Mutating a minibinder against a DUF4926 domain-containing protein

The target is a DUF4926 domain-containing protein from the Bacillus cereus group.

Target sequence: MFKIGDMVKVVRENQSGEIGEHNIDEGTIGKIVNVFVDEEFADGVCVTNFEVTFDEEPDNIYFEAGALILAE

Starting binder: SEEFQEKFIRNAEKRPKNQIFKAYHLVKEVPDSPETNEIKEKIKEKFKVFYKEILEKGDKLSKEELKEKAIAFLKDVLPLLVELLEVAEKEQ

The two are predicted to dock like this:
Amino acid sequence: MFKIGDMVKVVRENQSGEIGEHNIDEGTIGKIVNVFVDEEFADGVCVTNFEVTFDEEPDNIYFEAGALILAE
Amino acid sequence: SEEFQEKFIRNAEKRPKNQIFKAYHLVKEVPDSPETNEIKEKIKEKFKVFYKEILEKGDKLSKEELKEKAIAFLKDVLPLLVELLEVAEKEQ
């Protein structure tokens, strides 16, 4: 599980694909600034998101765990 | 507030999933009151309807169609979100 402060690399688009893409190039490195585990979004819909900051992006971007790996 | 709405729509068109989660968290962060809770319930109902539709019909839509539906949903939510933030500001 990723935690706040982890450096991560984008490795694919979000796979829950129904509502759109993060549009961050694969290979881009960012830092986890927030973690939302099993958040109930609507009745019975629970979502885990990782909020990531990137140097060149004015806004933080939310990712599924499957779109990220730890960057070492 | 016009700057907020312009940025909200721009971000929705660029990354609709991202903007949906940001809107959801913004609603949760607004303090509870009789007036804000009334607006929050309207917003939660719109989220519920949207996600039910996506779960039931999403497999029949292209990624582009799903993106367009998400953008339309966000534009539908925006007036309620503005109202919520204005009420919250007034109550602080």

All structures and effects described here come from computational prediction, and none has been confirmed by experiment.

Mutant 1. What does Leu66→Phe do in the binder's fourth helix?

Result: The modelled interface deteriorates. Leu66 rests against target Glu18, whereas the bulkier phenylalanine finds no lasting partner. Binder Arg15 also loses its packing against target His22, and binder Phe21 against target Val47, so the ring may disturb how the binder sits. The starting binder remains the working design.

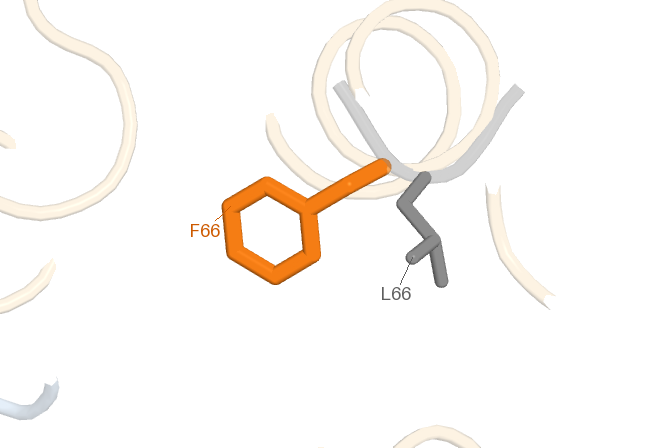
Leu66→Phe, with the old binder overlaid on the new pose, the old side chain gray and the new one orange; target residues, blue in the close-ups, are too distant to appear here. Here and below, any dashes link polar atoms that lie close in one sampled model; a bond that most other predictions lack is treated as absent in the text.

Mutant 2. How does Ile54→Leu fare in the third helix?

Result: The mutation is predicted to be harmless, with no real gain. Both side chains only graze target Ile19, so rearranging their branches probably matters little. It is not kept.

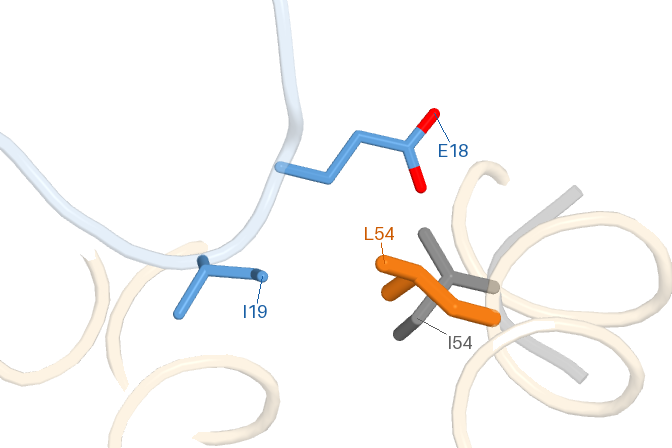
Ile54→Leu with target Glu18 and Ile19.

Mutant 3. What follows from reversing a charge in the second helix with Lys28→Glu?

Result: The modelled interface is about as good as before. Lys28 forms a salt bridge with target Glu39, and glutamate makes no steady contact in its place. That bridge appears dispensable in this design. The working design keeps its lysine.

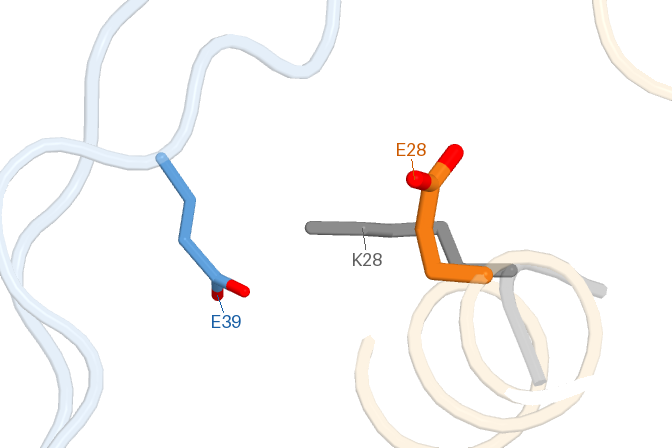
Lys28→Glu with target Glu39.

Mutant 4. What is the effect of shortening a second-helix side chain with Ile20→Val?

Result: The change is computed to be favorable. Ile20 lies against target Phe41, and valine gives up that contact. Meanwhile, binder Asn18 gains a hydrogen bond to the backbone of target Gly20, and binder Phe21 settles against target Glu18 and Ile19, though it leaves Val47. The benefit may come from this reseating of the neighbors. This mutant becomes the working design.

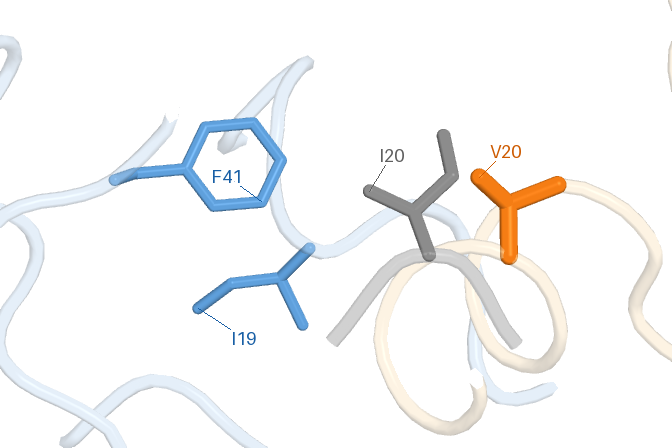
Ile20→Val with target Ile19 and Phe41.

Mutant 5. What happens one turn along the helix with Tyr24→Lys?

Result: The predicted interface holds level. Tyr24 leans on target Phe41 and hydrogen-bonds to the backbone of Glu40. Lysine still lies along Phe41 and bonds to that residue's backbone instead. Its long hydrocarbon stem and polar tip seem an adequate substitute for the ring and hydroxyl. The mutation is not carried forward.

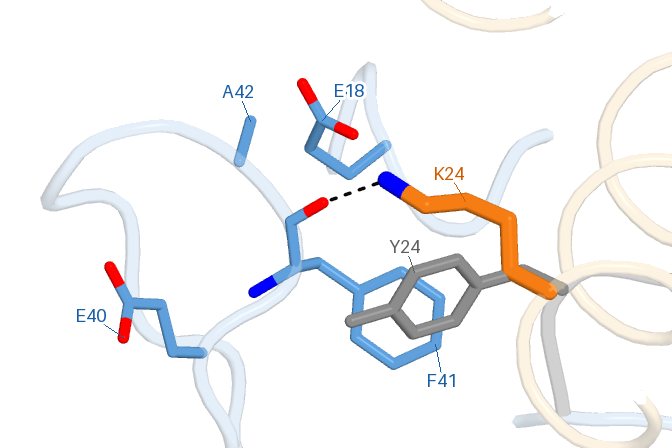
Tyr24→Lys with target Glu18, Glu40, Phe41 and Ala42.

Mutant 6. How do Asn11→Gln, Arg15→Lys, Asn18→Phe and Lys28→Glu fare together?

Result: The modelled interface deteriorates sharply, and the binder can no longer be placed reliably on the target. In the working design, Asn11 is peripheral, Arg15 engages target His22, Glu57 and Ile61, Asn18 hydrogen-bonds to the backbone of target Gly20 and Tyr62, and Lys28 pairs with target Glu39. A phenylalanine side chain cannot make asparagine's hydrogen bonds, but no single mutation can be blamed from this set. All are discarded.

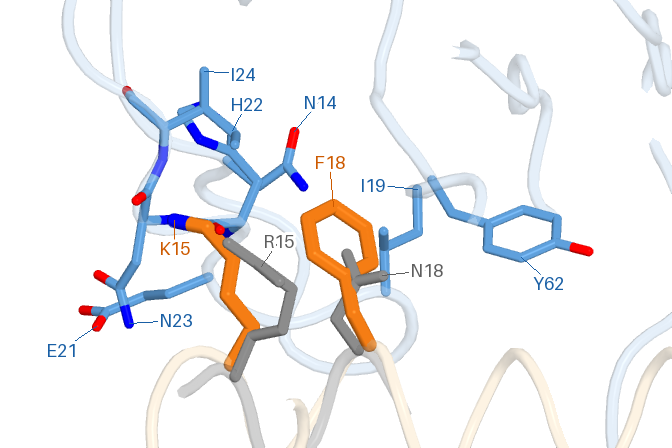
Asn18→Phe and Arg15→Lys, overlaid on the earlier design's pose, with target Ile19, Glu21, His22, Asn23 and Tyr62.

Mutant 7. What does Arg15→Glu do in the loop between the binder's first two helices?

Result: This is predicted to be very harmful, again leaving no trustworthy pose. Arg15 hydrogen-bonds to the backbone of target His22, lies against His22 and Ile61, and forms a salt bridge with Glu57. Glutamate is shorter, cannot donate that hydrogen bond and would probably repel Glu57. Arginine stays.

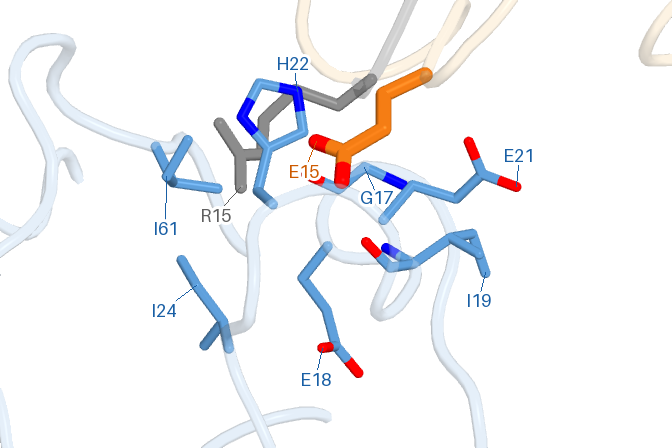
Arg15→Glu with target Glu21, His22, Ile24 and Ile61.

Mutant 8. What comes of Lys17→Phe at the start of the second helix?

Result: The mutant is expected to be a stronger binder. Lys17 hydrogen-bonds to the backbone of target Gly17, while phenylalanine only brushes target Glu18, Ile19 and Gly20. Such light contact does not explain the gain by itself. The effect may be indirect, since binder Asn18 adds a hydrogen bond to the backbone of target Ile19 and binder Phe21 regains target Val47. Phe17 joins Val20 in the working design.

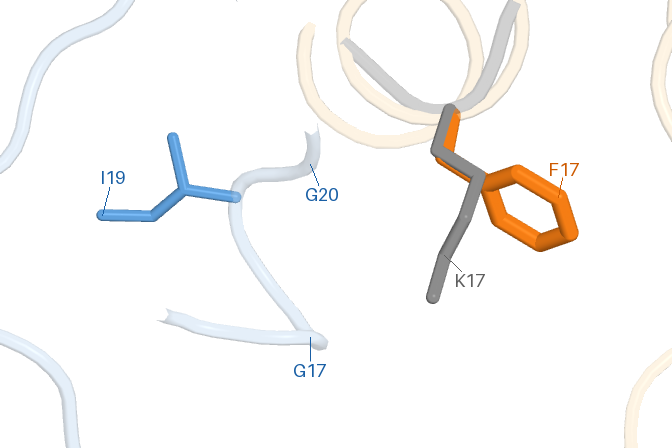
Lys17→Phe with target Gly17, Ile19 and Gly20.

Mutant 9. How does the second helix respond to His25→Lys?

Result: The change is computed to be neutral. His25 sits against target Phe36 and Tyr62 and hydrogen-bonds to Glu39 and Asn49. Lysine keeps the same partners, now forming a salt bridge with Glu39. Either residue seems to suit this partly aromatic, partly polar site. The working design is unchanged.

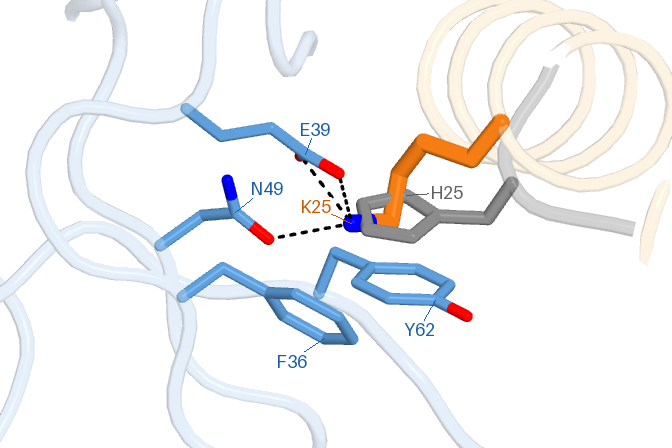
His25→Lys with target Phe36, Glu39, Asn49 and Tyr62.

Mutant 10. What is the combined effect of Phe21→Ala, Tyr24→Arg, His25→Phe and Val30→Ala?

Result: A much weaker binder is expected. Phe21 spans target Glu18, Ile19, Phe41, Val47, Asn49 and Tyr62, while alanine scarcely reaches Glu18 and Ile19. Phe25 retains only target Phe36, without histidine's hydrogen bonds. Arg24 stays against target Phe41 and gains a salt bridge with Asp38, and position 30 has no steady contact either way. Emptying the site of Phe21 is a plausible cause, though it is not isolated here. None of these mutations is kept.

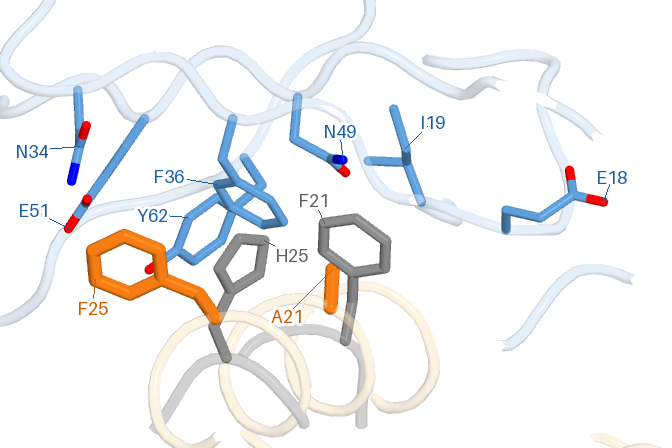
Phe21→Ala and His25→Phe with target Glu18, Ile19, Phe36, Asn49 and Tyr62.

Mutant 11. What happens when the binder's loop carries Arg15→Asn?

Result: The mutation is computed to be strongly unfavorable. Asparagine keeps the packing and backbone hydrogen bond with target His22 and adds a bond to Asn23, but loses Ile61 and the salt bridge with Glu57. Binder Asn18 also loses its bonds to target Ile19 and Gly20. Holding His22 appears insufficient without arginine's reach and charge, so Arg15 remains.

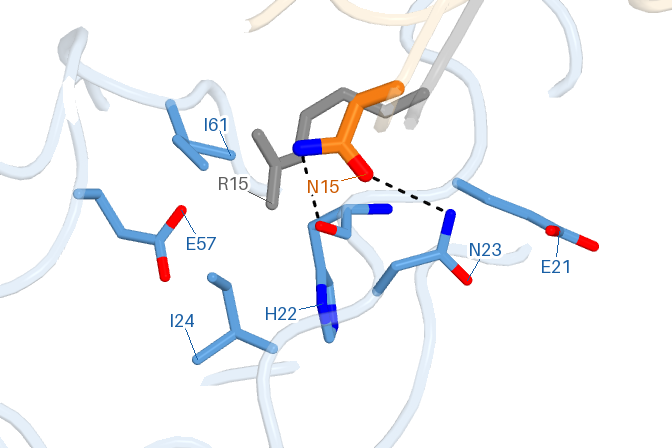
Arg15→Asn with target His22, Asn23, Glu57 and Ile61.

Mutant 12. What do Asn11→Arg, Phe17→Lys, Phe21→Lys and Leu55→Gln do as a group?

Result: The modelled interface becomes far worse. Arg11 gains a salt bridge with target Asp59, and Lys21 gains one with Glu39, but Lys21 lacks the ring's contacts with target Glu18, Ile19 and Val47. Lys17 returns to the backbone of target Gly17, undoing an earlier helpful mutation, and Gln55 only skims target Asp43. The blame cannot be divided, but the new charge pairs do not rescue the set, which is dropped.

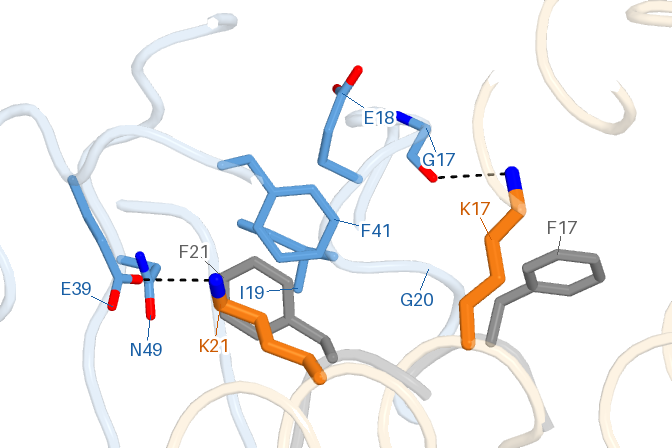
Phe21→Lys and Phe17→Lys with target Gly17, Ile19, Gly20, Glu39, Phe41 and Asn49.

Mutant 13. What does Arg15→Lys do on its own?

Result: Predicted binding weakens greatly. Lysine still lies against target His22 and Ile61, but makes neither the backbone hydrogen bond to His22 nor the salt bridge with Glu57. Positive charge is not enough. Taken with the glutamate and asparagine mutants, this suggests that the site needs arginine's long, branched guanidinium tip to serve both partners at once. The working design retains it.

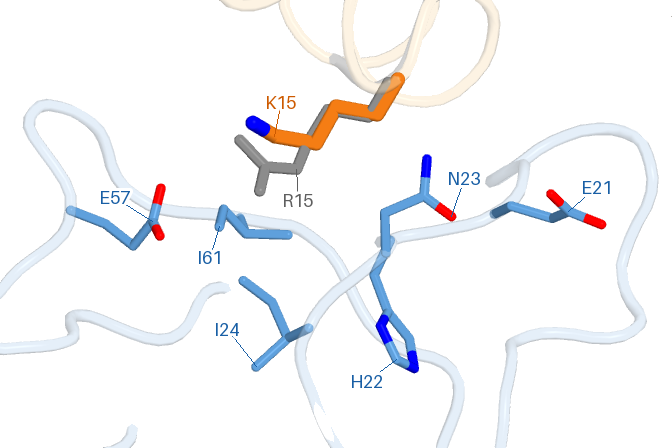
Arg15→Lys with target His22, Glu57 and Ile61.

Mutant 14. How does His25→Phe fare alone?

Result: It is predicted to be harmful. Phenylalanine lies against target Glu39 and Phe41, giving up histidine's packing with Phe36 and Tyr62 and its hydrogen bonds to Glu39 and Asn49. Since lysine is tolerated here, a hydrogen-bond donor probably matters more than a ring. The mutation is set aside.

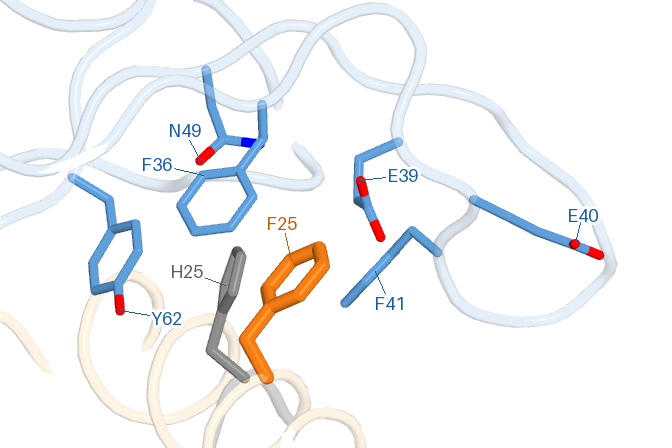
His25→Phe with target Phe36, Glu39, Phe41, Asn49 and Tyr62.

Mutant 15. What happens when Val20→Ile, Tyr24→Lys, His25→Lys and Glu29→Met are combined in the second helix?

Result: The modelled interface improves. Lys24 stays against target Phe41 and forms a salt bridge with Glu18. Lys25 lies among target Phe36, Phe41 and Tyr62, pairs with Glu39 and hydrogen-bonds to Asn49. Replacing Glu29 removes a negative charge near target Glu51, though neither Met29 nor the restored Ile20 has a steady contact. A better charge match to this acidic surface may be responsible, but each lysine was neutral alone, so the credit belongs to the combination. It becomes the working design.

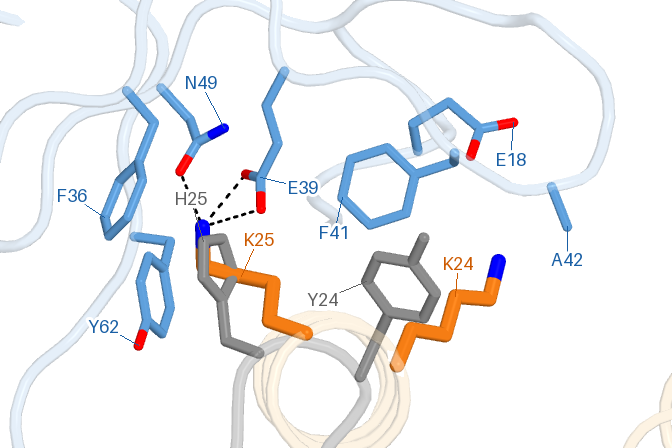
His25→Lys and Tyr24→Lys with target Glu18, Phe36, Glu39, Phe41, Asn49 and Tyr62.

Mutant 16. What is the effect of Phe21→Lys by itself?

Result: The mutant is expected to be a far weaker binder. Lysine still touches target Ile19, Asn49 and Tyr62 and hydrogen-bonds to the backbone of Glu18, but it loses Phe41. The pose shifts, and binder Lys7, Arg10 and Lys14 lose contacts with target Pro58 and Asn23. A thin, charged chain seems a poor substitute for a broad, nonpolar ring. Phe21 stays.

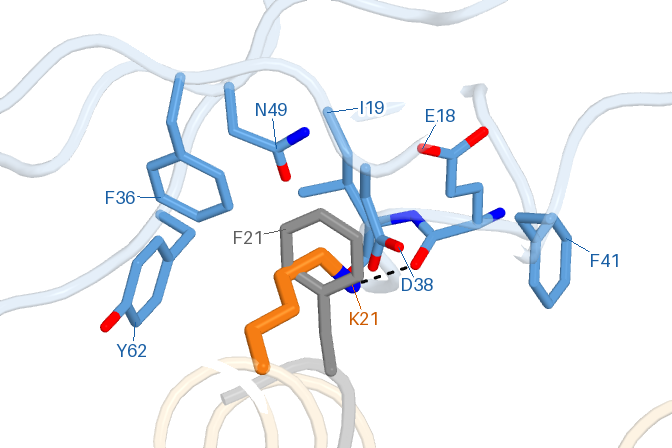
Phe21→Lys with target Glu18, Ile19, Phe41, Asn49 and Tyr62.

Mutant 17. How do Arg10→Lys, Asn11→Gln, Phe21→Tyr and Lys24→Leu act together?

Result: The set is computed to be highly unfavorable. Lys10 loses arginine's contact with target Pro58, while Gln11 keeps asparagine's with Asp59. Leu24 stays on target Phe41 but cannot form the salt bridge with Glu18. Tyr21 preserves the ring's packing and adds hydrogen bonds to target Glu39 and Asn49. These contacts do not readily account for so large a drop, and no mutation can be singled out. The working design stands.

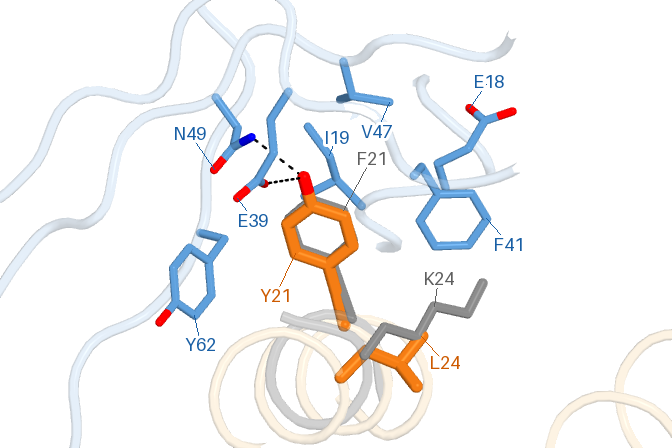
Phe21→Tyr and Lys24→Leu with target Glu18, Ile19, Glu39, Phe41, Asn49 and Tyr62.

The best design overall is mutant 15, which has a confidently modelled interface and is predicted to bind far better than the starting binder. With position 20 back to isoleucine, its net mutations are Lys17→Phe, Tyr24→Lys, His25→Lys and Glu29→Met.

Final binder: SEEFQEKFIRNAEKRPFNQIFKAKKLVKMVPDSPETNEIKEKIKEKFKVFYKEILEKGDKLSKEELKEKAIAFLKDVLPLLVELLEVAEKEQ

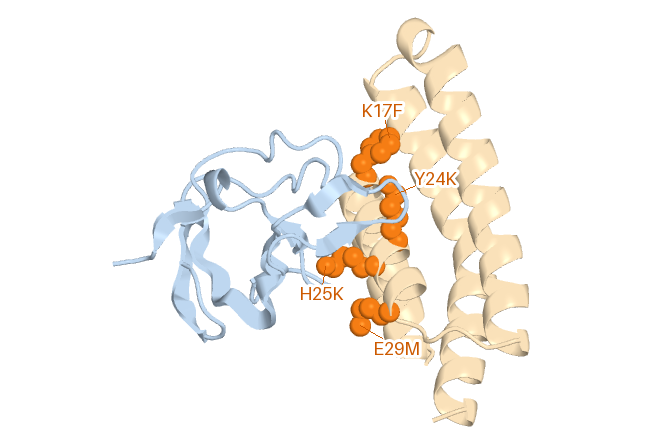
The final complex, with the target pale blue, the binder pale orange and the side chains that differ from the start shown as orange spheres.

For this target, the predictions favor a binder anchored by Arg15 and Phe21. Arginine links target His22, Glu57 and Ile61, and phenylalanine fills the site lined by target Ile19, Phe41, Asn49 and Tyr62. Between them, binder Asn18 hydrogen-bonds to the target backbone, although it was never mutated alone. Binder position 25 suits a donor such as histidine or lysine facing target Glu39 and Asn49, and position 24 accepts tyrosine or lysine along target Phe41. The best model pairs lysines at both positions with an uncharged residue at 29, and prefers phenylalanine to lysine at 17.

The predictions argue against replacing Arg15, even with lysine, against lysine at 21 and against phenylalanine at 25 or 66. They also discourage giving up either anchor for extra salt bridges, even on so acidic a target.